# Exploring substitutions in an antibody Fv against ribosomal protein bS1

The target was the S1 motif domain of small ribosomal subunit protein bS1 from Rickettsia typhi.

Target sequence: GEFVDGTIFGRVKGGFTVDLSGVVAFLPGSQVDVRPIKDPTSIMNIKQPFKILSMDKKLGNIVVSRR

Starting Fv, numbered sequentially along each chain: VH: EVQLVESGGGLVQPGGSLRLSCAASGFTFTVYYMNWVRQAPGKGLEWVGEIRTKKKSYTTHYAESVKGRFTISRDDSKNSLYLQMNSLKTEDTAVYYCARKEYVFVRGRLRLGPFDPWGQGTTVTVSS VL: DIVMTQTPLSLSVTPGQPASISCKSSQSLLDRYGFTSLNWVLQKPGQSPQRLIYEVSNRFSGVPDRFSGSGSGTDFTLKISRVEAEDVGVYYCMQTRKGTTFGQGTKLEIK

Co-folded model of the target and the binder:
């Protein structure tokens, strides 16, 4: 549930990939904004805060939100 | 555009050395594992090796056929991947591709997938 | 090393007809977390390889829905429901569970 700085660096089916200082996290499309974003490139490659929604230490999977 | 461009191929005698380079552009190089794959004339694809990210201490893994002779390195400040080939043999003759290990989303998990993109390749010929 | 074996090694198909390629691994590609790291790659004539399918059955963006993958454990299949001229090339199965290994390739030609 904490906020961390990250940079959106790519797109995958269902959302985006986020660089959290070398650790890669998933940003679901539904967690980008409360409203749909018309141009996703406007939020890419920009250092910005994300909220950690879940962290699976066993598999190393991190899910974040930008909302 | 996401792009990989290999260079450094050429003609070399058995026992010689050659260093290949791969220039990356259009993506965040530092967060991707990078790979070398080769293809001998008229033959199929053969994985050569992989280098991981700084977060994974740049660890490397190699196919048994090249272990001890080939070394993969990367320079994140130059968005570049390298393959140092020593003690070359005629069976090392091939087109060498660099390839980015991509991320995929599977059943709620972000995972490492296959390769995309691939470069256009650089040709190494090992012949007396 | 995990050995990947493809059959057939060559196919000649009339346009509009289906094609099927089998891939067998020497070890199970199912990991303990339930993921199966089996992928398919296409190399068109004169081109670098390109991605097709990941995790057995998932098509990458831009891959036509006439391509489908199936299978589990050690036995996998790539099918093309209606072959088109642009589908010519060499198809490789590719495992990424332990290192990376490719099948021998299956050359698809149009008759």
């Amino acid at each position: 549930g904490e906020f961390v700085d990250g940079t959106i660096f790519g797109r995958v089916k269902g959302g985006f990939t986020v660089d959290l200082s070398g650790v890669v996290a998933f940003l679901p499309g539904s967690q980008v904004d409360v409203r749909p974003i018309k141009d996703p490139t406007s939020i890419m490659n920009i250092k910005q805060p994300f909220k950690i929604l879940s962290m699976d230490k066993k598999l190393g999977n991190i899910v974040v939100s930008r909302r | 555009e996401v792009q990989l461009v290999e260079s450094g191929g050429g003609l070399v005698q058995p026992g010689g050395s050659l260093r290949l380079s791969c220039a990356a552009s259009g993506f965040t190089f530092t967060v991707y594992y990078m790979n070398w794959v080769r293809q001998a004339p008229g033959k199929g694809l053969e994985w050569v090796g992989e280098i991981r990210t700084k977060k994974k201490s740049y660890t490397t893994h190699y196919a048994e056929s090249v272990k001890g002779r080939f070394t993969i390195s990367r320079d994140d400040s130059k968005n570049s991947l390298y393959l140092q080939m020593n003690s070359l043999k005629t069976e090392d003759t091939a087109v060498y591709y660099c390839a980015r290990k991509e991320y995929v989303f599977v059943r709620g998990r972000l995972r490492l997938g296959p390769f995309d993109p691939w470069g256009q390749g650089t040709t190494v010929t090992v012949s007396s | 090393d995990i050995v990947m074996t493809q059959t057939p090694l060559s196919l000649s198909v009339t346009p509009g007809q289906p094609a099927s390629i089998s891939c067998k691994s020497s070890q199970s590609l199912l990991d303990r977390y339930g993921f199966t790291s089996l992928n398919w790659v296409l190399q068109k004539p004169g081109q670098s390889p390109q991605r097709l399918i990941y995790e057995v059955s998932n098509r990458f963006s831009g891959v036509p829905d006439r391509f489908s993958g199936s299978g589990s454990g050690t036995d996998f299949t790539l099918k093309i429901s209606r072959v088109e001229a642009e589908d010519v090339g060499v198809y490789y199965c590719m495992q990424t569970r332990k290192g990376t290994t490719f099948g021998q390739g299956t050359k698809l030609e149009i008759k």

All structures and binding outcomes here were predicted by computer, and none was measured in an experiment.

## Heavy lysine 55 to isoleucine

The first mutant placed isoleucine at heavy Lys55, a CDR-H2 residue that lay against target Gly22 and Val23. Its predicted engagement with the target intensified. Isoleucine kept both contacts, and its uncharged, branched side chain probably suited this nonpolar patch better. This became the best design so far.

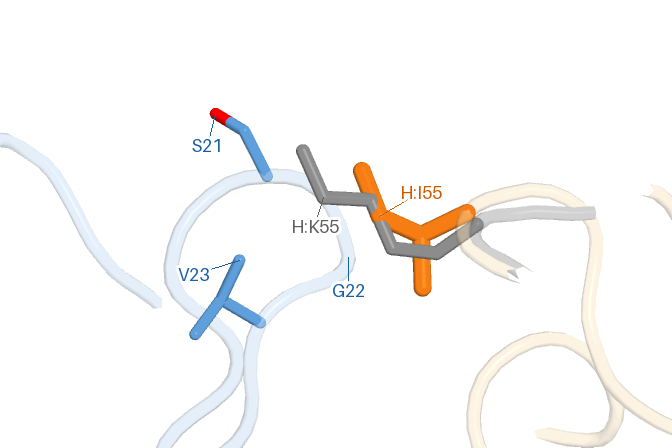
Heavy lysine 55 to isoleucine beside target Ser21, Gly22 and Val23, with the old side chain gray, the new one orange and target residues blue. Here and below, any dashes link polar atoms that lie close in one sampled model; the text goes by what most predictions agree on, which may be fewer bonds.

## Heavy leucine 110 to glycine and light phenylalanine 35 to tyrosine

Heavy Leu110, in CDR-H3, nestled against target Val12, Thr17 and Phe26 and made a backbone hydrogen bond to target Asn61. Light Phe35 only grazed target Leu59. With glycine and tyrosine in their places, the Fv was predicted to grip far worse than the best design so far. No reliable bound arrangement emerged. Losing leucine's hydrophobic bulk was a plausible cause, although the substitutions were not separated.

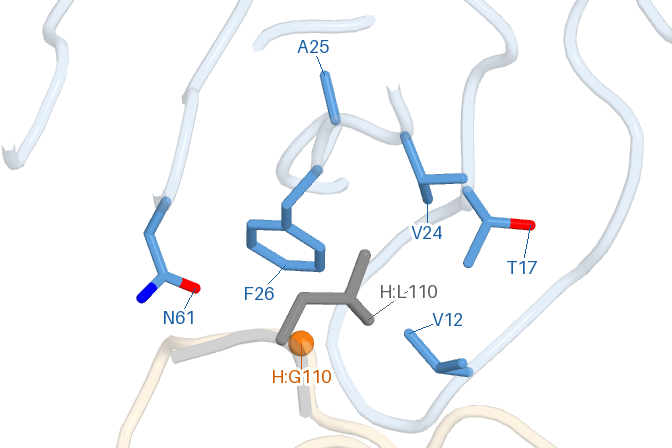
Heavy leucine 110 to glycine, overlaid on the earlier pose near target Val12, Thr17, Phe26 and Asn61.

## Heavy tyrosine 103 to lysine and arginine 109 to glutamate

Both substitutions fell in CDR-H3, where Tyr103 touched target Phe9, Thr17 and Val24. Heavy Arg109 formed a salt bridge with target Asp56 and leaned on target Leu59 and Asn61. In the prediction, this form performed far worse than the best design so far and could not be placed with confidence. Lysine may have brought charge into a largely nonpolar patch, and glutamate may have repelled target Asp56.

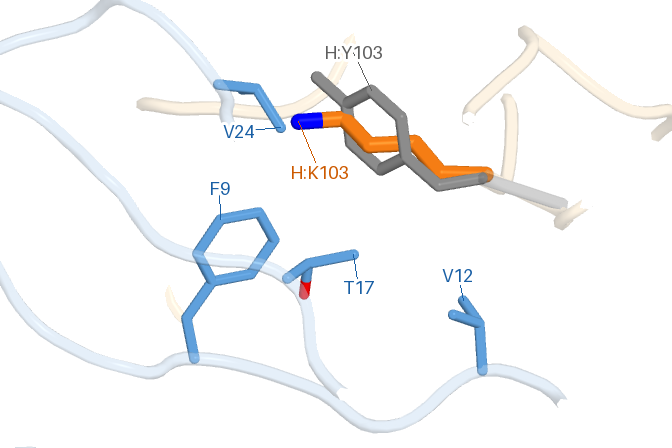
Heavy tyrosine 103 to lysine, overlaid on the earlier pose near target Phe9, Thr17 and Val24.

## Heavy tyrosine 32 to phenylalanine

This substitution removed the hydroxyl from heavy Tyr32, a CDR-H1 residue resting on target Phe9. With phenylalanine in place, predicted binding stayed about level. The ring still met target Phe9, suggesting that the hydroxyl was dispensable, though heavy Tyr103 lost contact with target Thr17. The mutant was not kept.

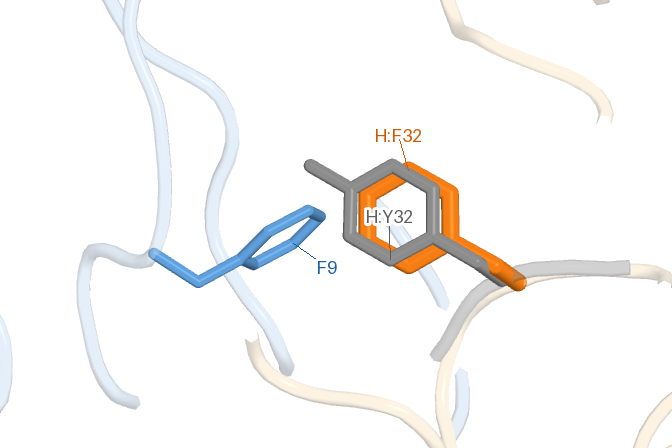
Heavy tyrosine 32 to phenylalanine beside target Phe9.

## Heavy valine 31 to arginine and arginine 109 to serine

Arginine replaced heavy Val31, which touched target Phe9 and Asp19, while serine replaced heavy Arg109, the partner of target Asp56. The mutant's modelled engagement faded relative to the best design so far. Heavy Arg31 kept valine's contacts and added a salt bridge to target Asp19. Heavy Ser109, however, lost the Asp56 bridge and only brushed target Leu59 and Asn61, and heavy Leu110 lost its hydrogen bond. Either substitution could have been responsible.

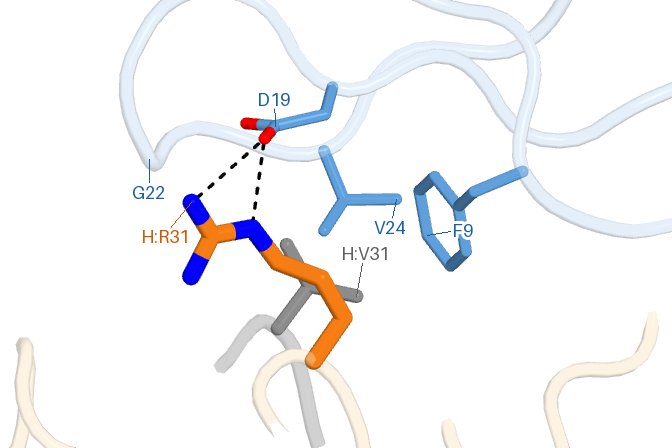
Heavy valine 31 to arginine near target Phe9 and Asp19.

## Light tyrosine 33 to leucine

Light Tyr33, in CDR-L1, lay across target Lys58 and Leu59. With leucine there, the Fv was expected to grip about as well as the best design so far. Leucine retained only the Leu59 contact, and heavy Leu110 lost its hydrogen bond to target Asn61. Neither lost interaction seemed essential, but tyrosine was retained.

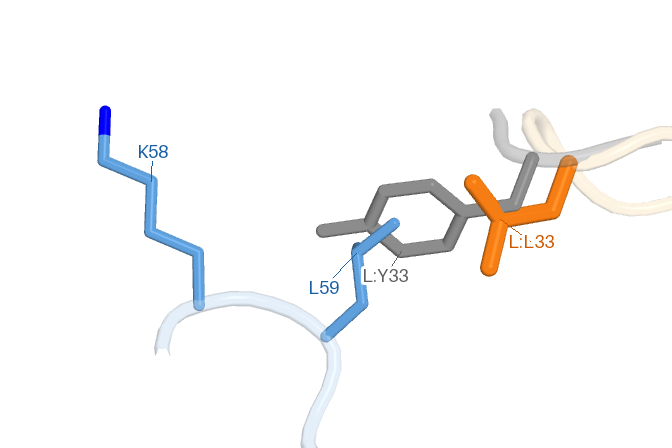
Light tyrosine 33 to leucine beside target Lys58 and Leu59.

## Heavy leucine 110 to methionine and light tyrosine 33 to isoleucine

This mutant altered heavy Leu110, seated on target Val12, Thr17 and Phe26, and light Tyr33, beside target Lys58 and Leu59. Its computed performance was far below that of the best design so far. Methionine kept the backbone hydrogen bond but lost target Val12, while isoleucine lost target Lys58. Because losing the Lys58 contact had been tolerated before, suspicion fell on the missing branched leucine, without proof.

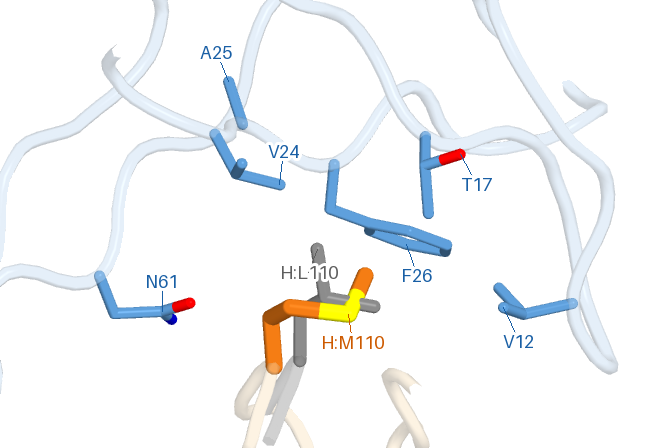
Heavy leucine 110 to methionine near target Val12, Thr17, Phe26 and Asn61.

## Heavy isoleucine 55 to lysine and glycine 108 to asparagine

Heavy Ile55 touched target Gly22 and Val23, whereas heavy Gly108 had no consistent contact. With lysine and asparagine in place, predicted binding fell. Lysine reached only target Gly22, and asparagine found no stable partner. The result agreed with the earlier preference for isoleucine, though replacing a flexible glycine might also have strained CDR-H3.

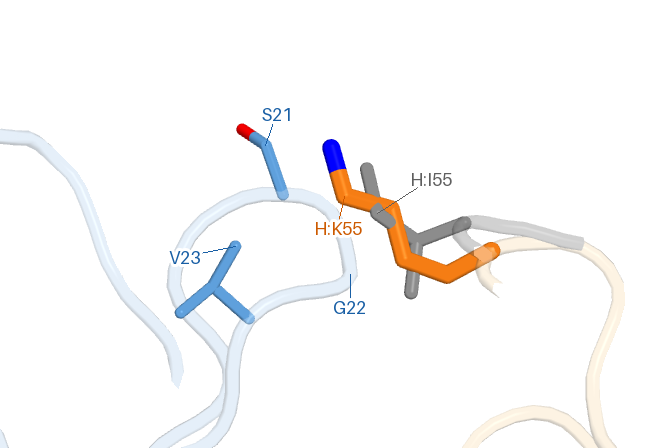
Heavy isoleucine 55 to lysine beside target Ser21, Gly22 and Val23.

## Heavy tyrosine 32 to leucine

Here leucine replaced the heavy Tyr32 ring that met target Phe9. The mutant's predicted engagement weakened. Leucine still touched Phe9, but heavy Ile55 lost target Val23 and heavy Leu110 lost its hydrogen bond. Since phenylalanine had been tolerated, a flat aromatic ring probably seated this loop better than an aliphatic side chain.

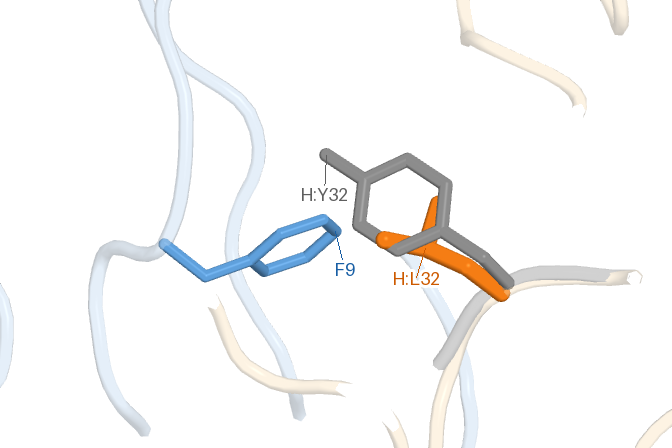
Heavy tyrosine 32 to leucine beside target Phe9.

## Heavy isoleucine 55 to proline and arginine 109 to tyrosine

Heavy Ile55 covered target Gly22 and Val23, and heavy Arg109 met target Asp56, Leu59 and Asn61. With proline and tyrosine, the modelled grip was far worse than that of the best design so far. Proline lost target Val23, tyrosine kept the packing but not the salt bridge, and heavy Tyr103 slipped off target Thr17. Proline's rigid backbone or tyrosine's bulk may have disturbed the loops.

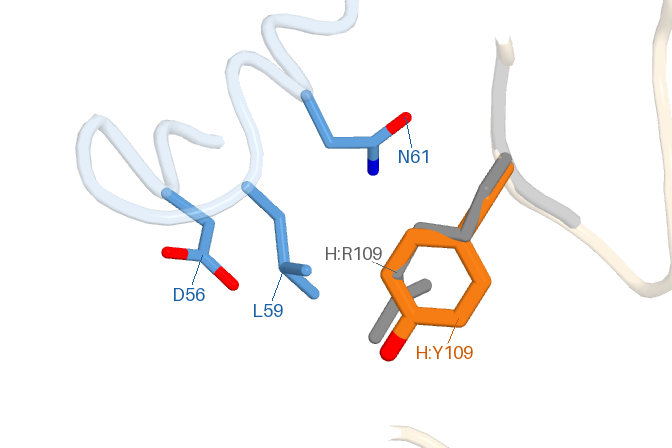
Heavy arginine 109 to tyrosine near target Asp56, Leu59 and Asn61.

## Heavy tyrosine 32 to leucine and isoleucine 55 to threonine

Leucine again replaced heavy Tyr32 at target Phe9, while threonine replaced heavy Ile55 at target Gly22 and Val23. This form was predicted to perform worse than the best design so far. Leucine still met Phe9, and the smaller, more polar threonine touched only Gly22. The leucine substitution had been unfavorable alone, so threonine's share remained unclear.

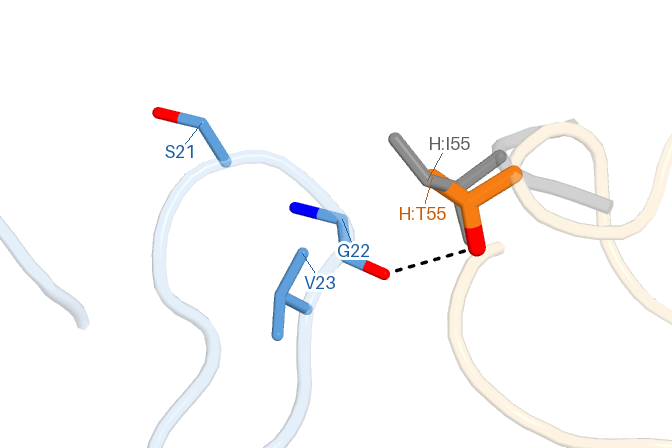
Heavy isoleucine 55 to threonine beside target Ser21, Gly22 and Val23.

## Heavy valine 31 to methionine and tyrosine 32 to phenylalanine

Heavy Val31 and Tyr32 both touched target Phe9, and Val31 also met target Asp19. With methionine and phenylalanine in place, predicted binding rose. Those contacts persisted, and the longer methionine also reached target Gly22. Phenylalanine alone had made little difference, so the gain probably came from methionine's reach, perhaps helped by its neighbor. Both substitutions joined heavy Ile55 in the best design so far.

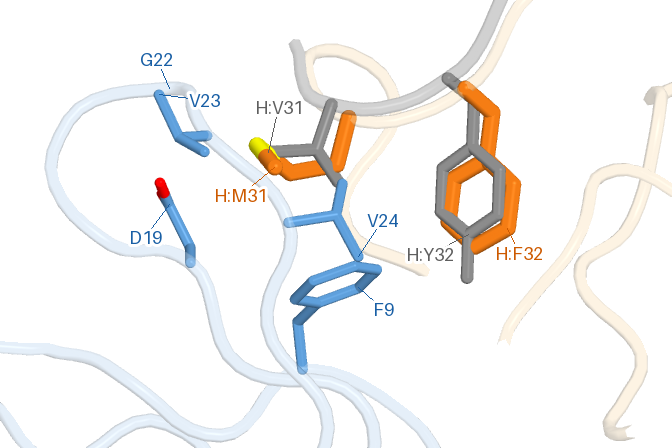
Heavy valine 31 to methionine and tyrosine 32 to phenylalanine near target Phe9, Asp19 and Gly22.

## Heavy phenylalanine 105 to glutamine and arginine 109 to leucine

Glutamine replaced heavy Phe105, which rested on target Phe26, and leucine replaced heavy Arg109 beside target Asp56, Leu59 and Asn61. The mutant's computed engagement intensified beyond that of the best design so far. Glutamine stayed against Phe26 and added a hydrogen bond to the backbone of target Lys13. Leucine touched only Asn61, so the salt bridge was dispensable in this combination. The new hydrogen bond may have helped, but neither substitution was tried alone. Both were carried forward.

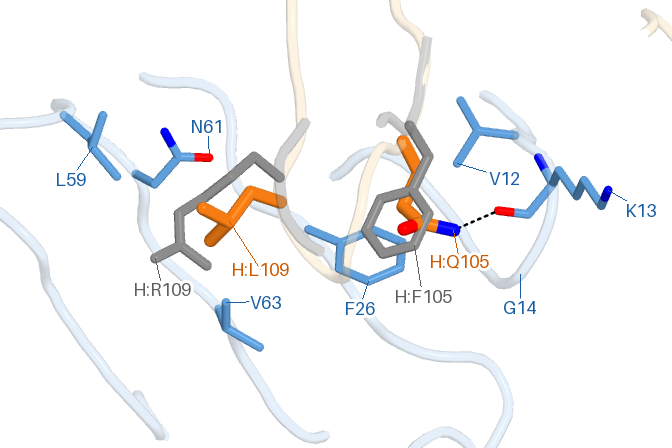
Heavy phenylalanine 105 to glutamine and arginine 109 to leucine near target Lys13, Phe26, Leu59 and Asn61.

## Heavy phenylalanine 32 to valine and leucine 110 to asparagine

Heavy Phe32 leaned on target Phe9, and heavy Leu110 on target Val12, Thr17 and Phe26. With valine and asparagine, the Fv was predicted to grip far worse than the best design so far. The complex was too uncertain to read contacts from. Removing an aromatic ring and putting a polar amide against a mostly hydrophobic patch could both have contributed.

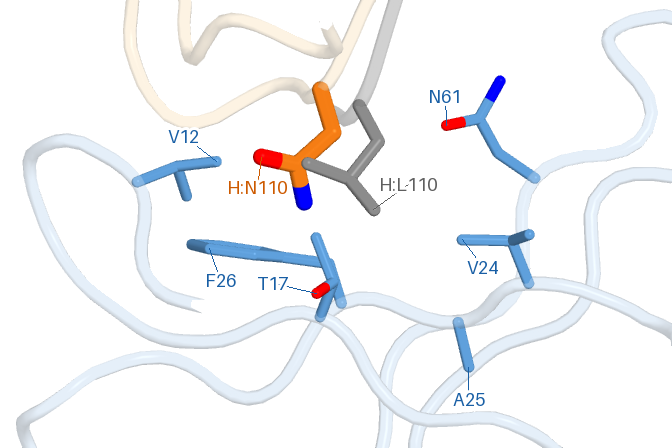
Heavy leucine 110 to asparagine, overlaid on the earlier pose near target Val12, Thr17 and Phe26.

## Heavy methionine 31 to arginine and phenylalanine 32 to tyrosine

Arginine replaced heavy Met31, which spanned target Phe9, Asp19 and Gly22, and heavy Phe32 reverted to tyrosine beside target Phe9. In the model, this form performed worse than the best design so far. Both positions kept their contacts, and arginine added a salt bridge to target Asp19, so the contacts did not explain the decline. Stripping water from the charges may have cost more than pairing them returned.

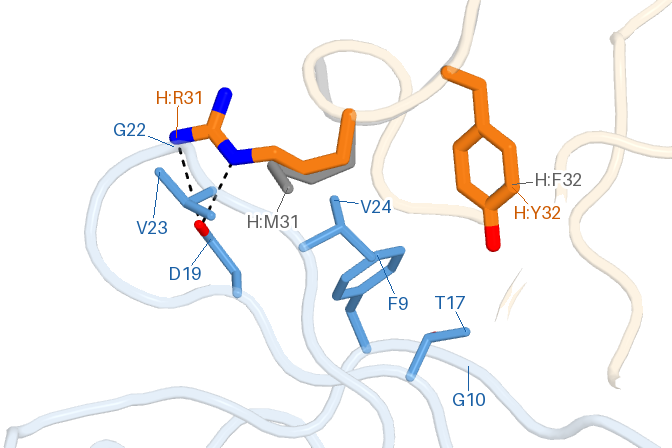
Heavy methionine 31 to arginine and phenylalanine 32 to tyrosine near target Phe9, Asp19 and Gly22.

## The resulting design

The best design overall carried five heavy chain substitutions: valine 31 to methionine, tyrosine 32 to phenylalanine, lysine 55 to isoleucine, phenylalanine 105 to glutamine and arginine 109 to leucine. It was predicted to bind far better than the starting Fv, with a confidently modelled interface.

Final sequence: VH: EVQLVESGGGLVQPGGSLRLSCAASGFTFTMFYMNWVRQAPGKGLEWVGEIRTKIKSYTTHYAESVKGRFTISRDDSKNSLYLQMNSLKTEDTAVYYCARKEYVQVRGLLRLGPFDPWGQGTTVTVSS VL: DIVMTQTPLSLSVTPGQPASISCKSSQSLLDRYGFTSLNWVLQKPGQSPQRLIYEVSNRFSGVPDRFSGSGSGTDFTLKISRVEAEDVGVYYCMQTRKGTTFGQGTKLEIK

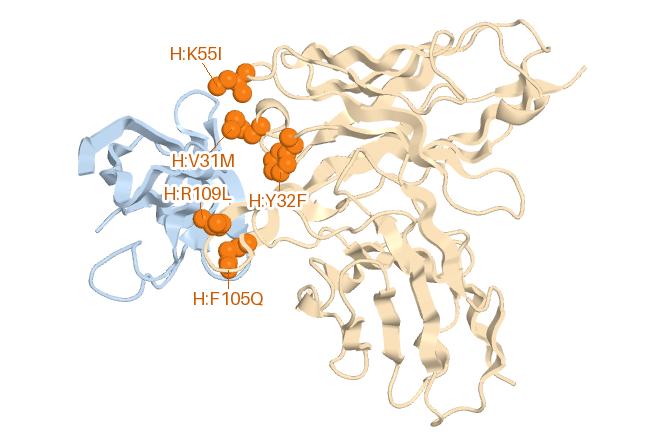
The final complex, with the target pale blue, the Fv pale orange and the side chains that differ from the start as orange spheres.

## What the predictions favored

The predictions favored mostly uncharged packing by the heavy chain. Around target Phe9, they preferred flexible methionine at heavy position 31 and an aromatic ring at 32, alongside the retained heavy Tyr103. Nonpolar heavy Ile55 suited target Gly22 and Val23, and heavy Leu110 covered target Val12, Thr17 and Phe26. Heavy Gln105 and Leu109 were favored as a pair, combining packing with a hydrogen bond to the target backbone. Light position 33 accepted tyrosine or leucine against target Leu59.

The predictions disfavored leucine at heavy position 32, and every mutant that replaced heavy Ile55, Tyr103 or Leu110 fared worse, though each of those carried a second substitution. Salt bridges were a poor guide: both mutants that gained one to target Asp19 declined, while the best design did without the one to target Asp56.